Recognition of an ImmA/IrrE family metallo-endopeptidase by a minibinder

The target was an ImmA/IrrE family metallo-endopeptidase from Galactobacter valiniphilus, possibly a single domain of it.

Target sequence: MRWLSGVDHIVMPLTPGLHGLTDGRTFIATRIGLTKTEEGCAVMHEIVHVLLGHDGHQPQAIEREVREIAAQMLIPIGELEKELCWASSEGELADSLGVTVAVLRDRLNLPDARALMERAHFQEWT

Starting binder, 87 residues: DYPIEVLKRLLDFFERNKGNEEFKEQVRKAIEKLENGEASKEDIREIIIVLGQIYFYLMMHYPDDDPEVARLIAEIFEAMWELAKRL

The target's site combined an N-terminal loop with a largely nonpolar helical surface including M44, I47, L51 and M73, faced by the binder's third and fourth helices. All structures and effects on binding described here came from computation, not experiment. Each design was built on and compared with the reference, the best binder up to that point. Residues are the binder's unless assigned to the target.

The first design was I49R/D64N/F77I. I49 had packed on the target's Q72 and F77 on its L4, V7, V50 and L51, while D64 was peripheral. Per the model, binding fell sharply, and no reliable pose emerged. Isoleucine may have underfilled the space of the F77 ring, though the other changes could also have contributed.

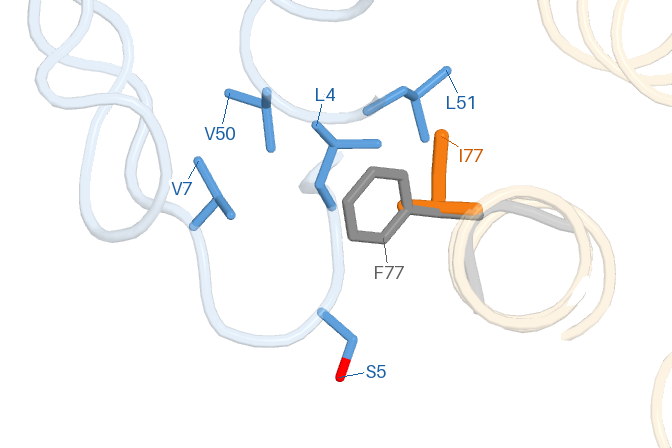
F77I laid onto the earlier pose near target L4, V7, V50 and L51, with the old side chain gray, the new orange and target residues blue. Throughout, dashed lines are the polar contacts of just the one model drawn; the discussion ignores those that don't recur across predictions.

In Y55A/F56L/A70R/F77L, the aromatic residues being replaced had covered the target's L4, M44, I47, L74 and more; A70 had no steady partner. The predicted interaction lost much of its strength. A55 only grazed the target's W3, and L77 traded its partners for that tryptophan. Lost nonpolar surface probably outweighed a new salt bridge from R45 to the target's E65.

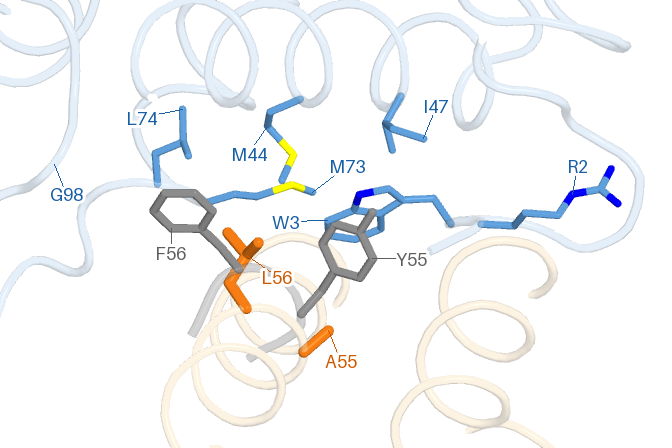
F56L and Y55A with target W3, M44, I47 and L74.

G52D/F56L/A70T/F77M again altered F56, A70 and F77, along with a glycine that brushed the target's M44 and M73. Adding these substitutions was predicted to make binding far weaker, and no dependable complex formed. Aspartate at 52 would plausibly have buried a charge against the methionines.

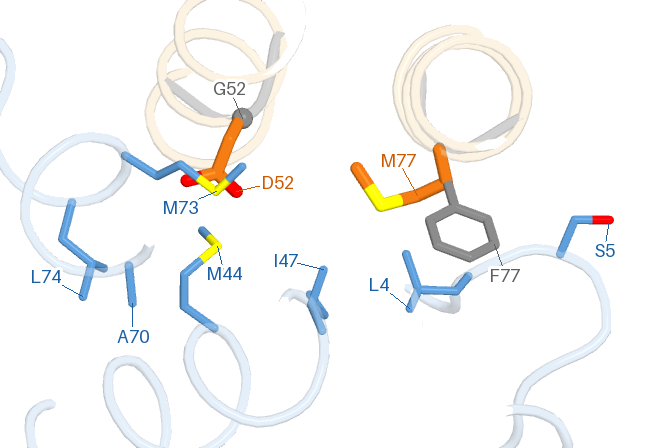
F77M and G52D laid onto the earlier pose near target L4, M44, I47 and M73.

E22Y/I49E/L58F replaced I49, on the target's Q72, and two residues barely touching its G78 and R2. One would expect this variant to bind much more weakly; its placement was uncertain. Both charged replacements of I49 had now accompanied large losses, suggesting a preference for nonpolar packing.

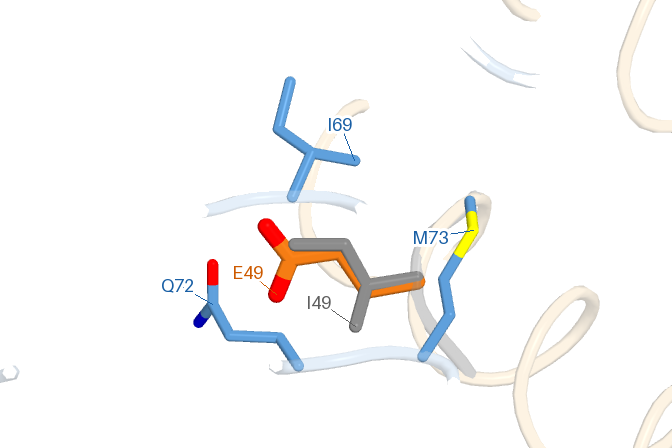
I49E laid onto the earlier pose near target I69, Q72 and M73.

Next came Y55F/A70S/W81R. Y55 had rested on the target's L4, M44 and I47, W81 on its V50, and A70 on nothing consistently. The main point was that the modelled interaction strengthened, making this the reference. F55 kept the same partners, while R81 packed on the target's L51 and hydrogen-bonded to its S5 backbone. Shedding a hydroxyl in nonpolar surroundings and adding a long hydrogen-bond donor may both have helped.

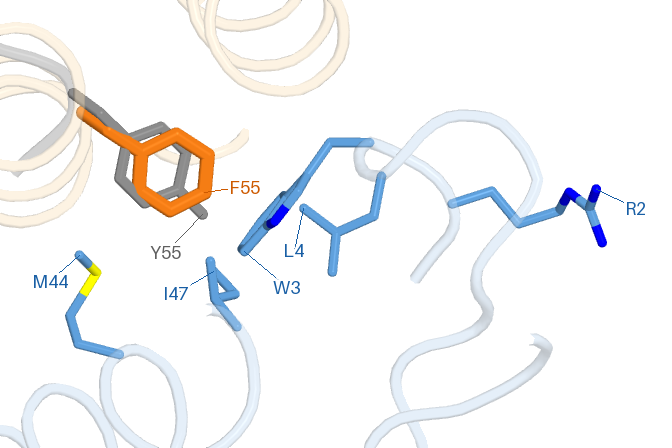
Y55F with target L4, M44 and I47.

In R45L/E46A/I73L/E78K, R45 had skimmed the target's I69 and Q72, E46 had no regular partner, and I73 and E78 now lay on the target's W3 and S5, respectively. I read the prediction as a gain for binding, and all four were carried forward. L73 stayed on the tryptophan and K78 lost its contact, so the contacts did not explain the gain.

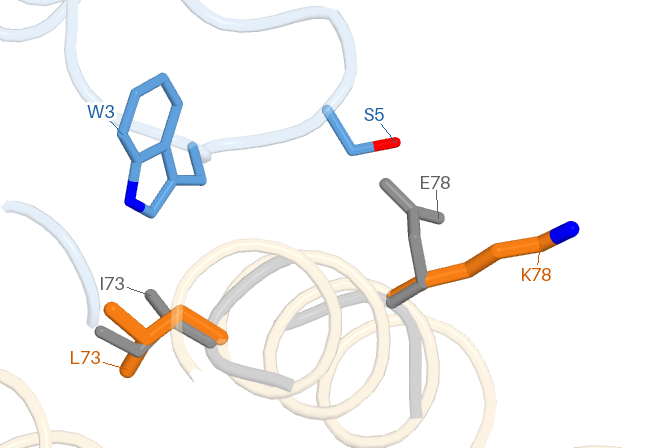
I73L and E78K with target W3 and S5.

E22R/Q53M/M80R changed the peripheral E22, M80 on the target's L51, and Q53, which had hydrogen-bonded to the target's Q72 backbone and packed on its M73 and P76. Computed binding dropped steeply, with no trustworthy pose. Methionine could not supply that hydrogen bond, and arginine may have sat poorly against leucine.

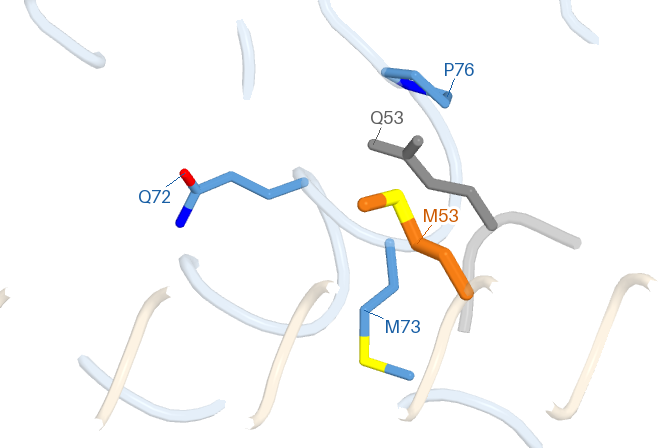
Q53M with target Q72, M73 and P76.

K8R/L45K/S70A involved K8, without a steady contact, and L45 and S70, which grazed the target's I69 and W3. The modelled interaction kept about the strength of the reference, which was retained. A70 still grazed the tryptophan and K45 had no lasting contact; such marginal contacts probably contributed little.

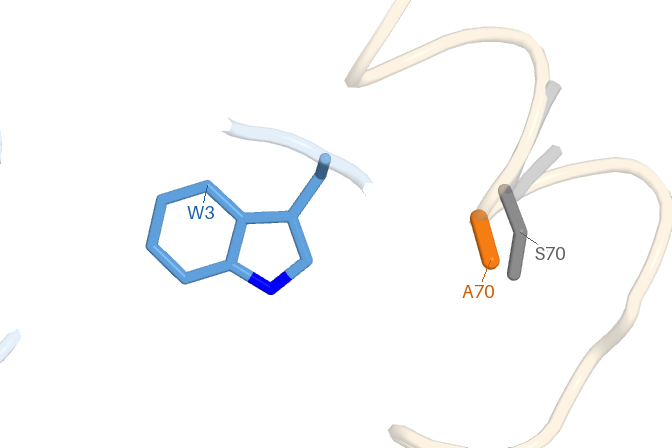
S70A with target W3.

G52Y/F55Q/D64N altered G52 beside the target's methionines, F55 on its L4, M44 and I47, and D64 near its R2 and W3. These changes were expected to loosen binding greatly, and the binder found no convincing position. Tyrosine may have crowded the helix contact while glutamine made a nonpolar patch polar.

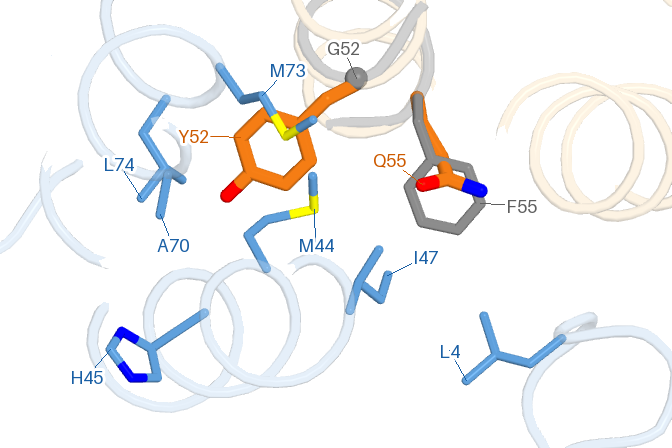
F55Q and G52Y laid onto the earlier pose near target L4, M44, I47 and M73.

Before S70M/A74L/M80V, S70 and A74 had adjoined the target's W3, and M80 its L51. The variant was expected to bind far less tightly. L74 met the target's S5 instead and V80 kept its partner, but F55, F56 and M60 each lost contact with target helix residues. Added bulk near the loop may have shifted the binder.

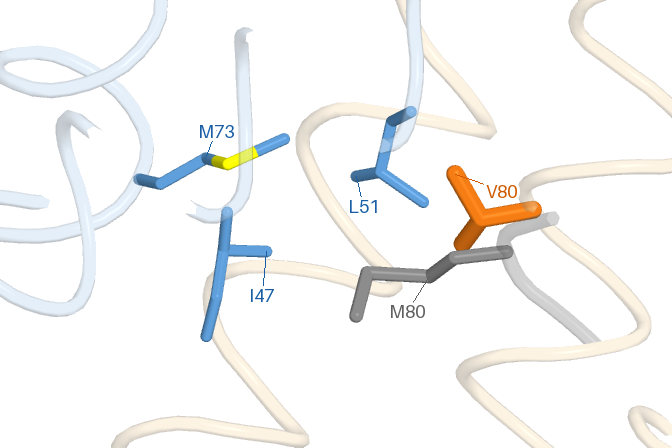
M80V with target I47, L51 and M73.

In K8R/L58F/L73A, only L73 had held a steady contact, with the target's W3. The chief result was a stronger predicted interaction, and this became the reference. F58 and A73 both packed on the tryptophan, and F55 and M59 reached the target's M1. The smaller residue at 73 may have let the loop settle closer.

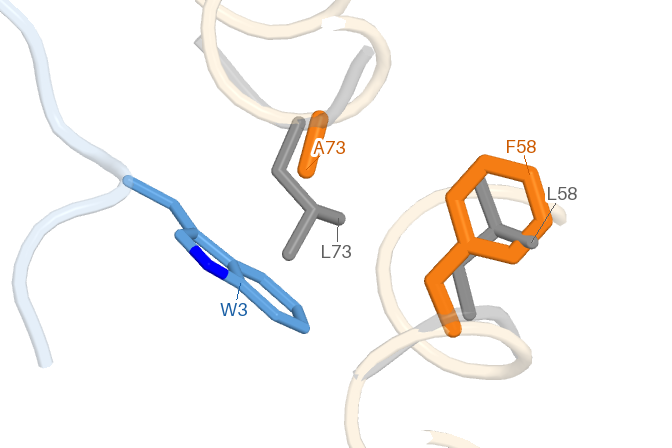
L73A and L58F with target W3.

S70M/M80F/R81E replaced S70, by now hydrogen-bonded to the target's W3, and two residues on its L51. As I read the model, this was a large loss for binding. M70 and F80 still packed, but E81 had no steady partner, and F55 and M59 left the target's M1. Bulk at 70 and charge reversal at 81 were plausible causes.

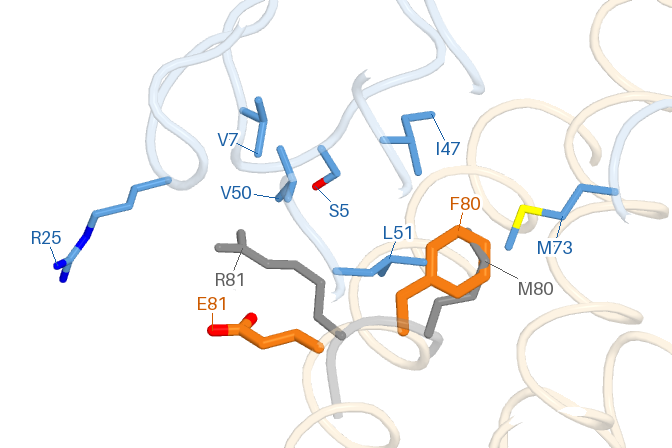
M80F and R81E with target S5, V50 and L51.

G52W/F56L/R81I changed G52, near the target's M44 and M73, F56, on its G40, M44 and L74, and R81, on its L51. In the model, binding declined heavily and no clear pose remained. There was probably no room for tryptophan at 52.

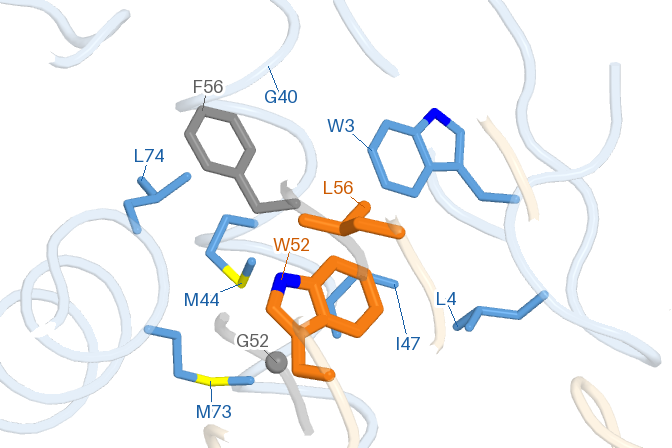
G52W and F56L with target G40, M44, M73 and L74.

For I48V/M80Q/L87F, M80 had packed on the target's L51, I48 had skirted its L51 and M73, and L87 its L52. The predicted interaction held roughly level, and the reference stood. Q80 kept the leucine contact and F87 packed on the target's L52. Unlike arginine, valine or phenylalanine, glutamine resembles methionine in being both unbranched near the backbone and slim and neutral, perhaps explaining its tolerance.

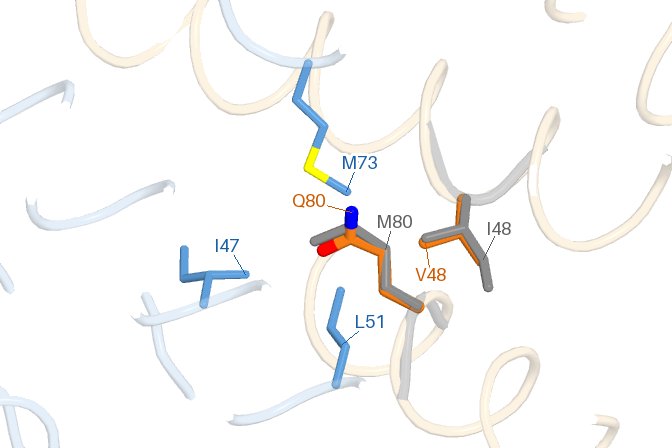
M80Q and I48V with target I47, L51 and M73.

F56A/D65E/V69T removed the ring on the target's G40, M44 and L74; D65 had grazed its R2 and V69 had packed on its W3. The changes were predicted to make little difference and were not kept. A56 retained only the methionine and T69 lost its contact, but M59 reached the target's G40, perhaps compensating. F56L was therefore a doubtful explanation for earlier losses.

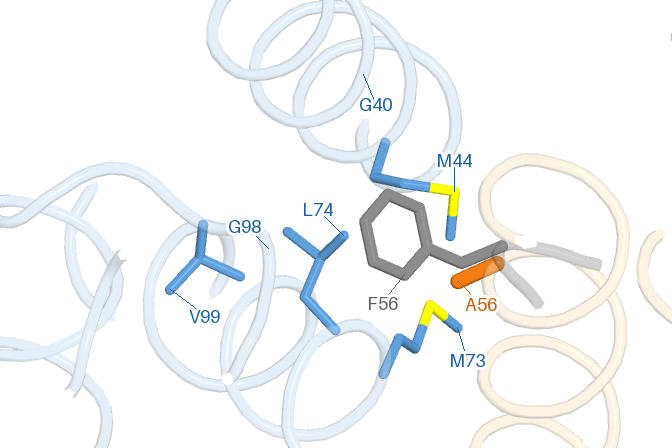
F56A with target G40, M44 and L74.

G52Y/F56W/S70M enlarged G52 and F56, both facing the target's M44, and S70, bonded to its W3. One would anticipate far weaker binding, and the model offered no credible pose. Crowding seemed likely, as every replacement of G52 and every S70M had accompanied a large loss.

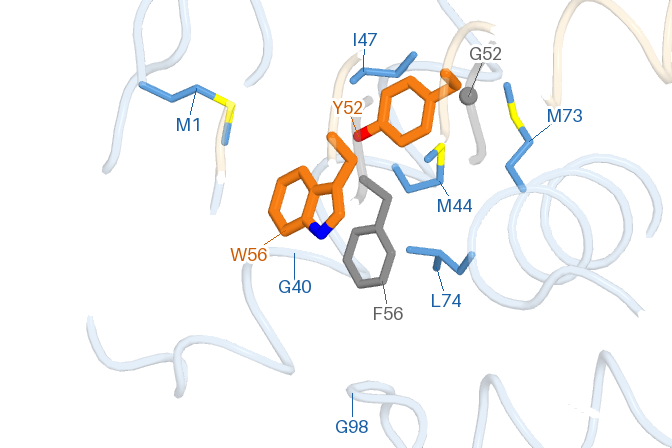
F56W and G52Y with target G40, M44, M73 and L74.

In N20H/F58L/D64E/A74Q, N20 had no steady partner, while at the target's W3, F58 had packed, D64 had made a backbone hydrogen bond and A74 had barely made contact. The upshot was essentially unchanged predicted binding, so the reference remained. L58 still packed there, and E64 and Q74 added hydrogen bonds to the target's R2 backbone, which perhaps only replaced bonds to water. The ring at 58 appeared dispensable.

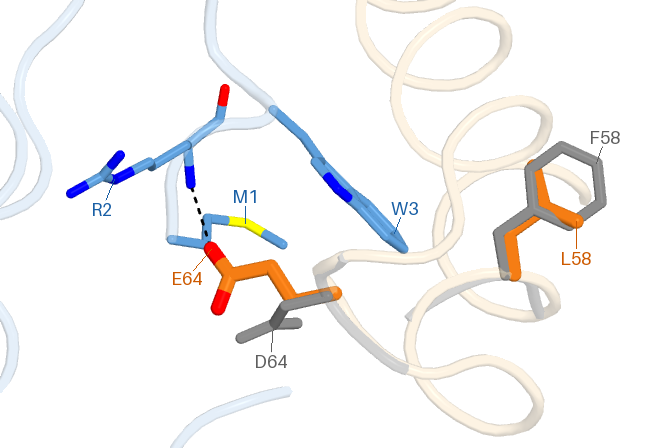
D64E and F58L with target M1, R2 and W3.

The best design was the one reached with K8R/L58F/L73A. Relative to the start it carried K8R/R45L/E46A/Y55F/L58F/A70S/I73A/E78K/W81R, and it was predicted to bind far better, with a confidently modelled interface.

Final binder: DYPIEVLRRLLDFFERNKGNEEFKEQVRKAIEKLENGEASKEDILAIIIVLGQIFFYFMMHYPDDDPEVSRLAAEIFKAMRELAKRL

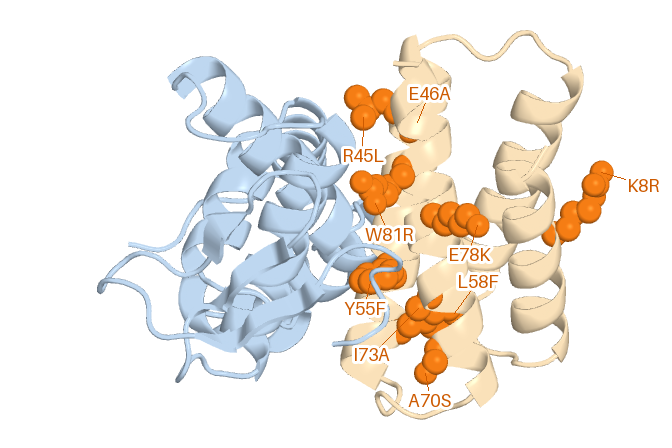
The final complex, with the target pale blue, the binder pale orange and side chains differing from the start as orange spheres.

Since substitutions always came in groups, individual preferences remained inferences. The predictions favored aromatic rings at 55 and 77 over the target's L4 and I47, glycine at 52 against its methionines, and nonpolar I49 and hydrogen-bonding Q53 at its Q72. Around the target's W3 they favored small residues at 70 and 73, with leucine or phenylalanine at 58. At its L51 they favored methionine or glutamine at 80 and arginine at 81. Position 56 tolerated alanine as well as phenylalanine. They argued against any side chain at 52, bulk at 70, charge at 49, and loss of the rings at 55 and 77.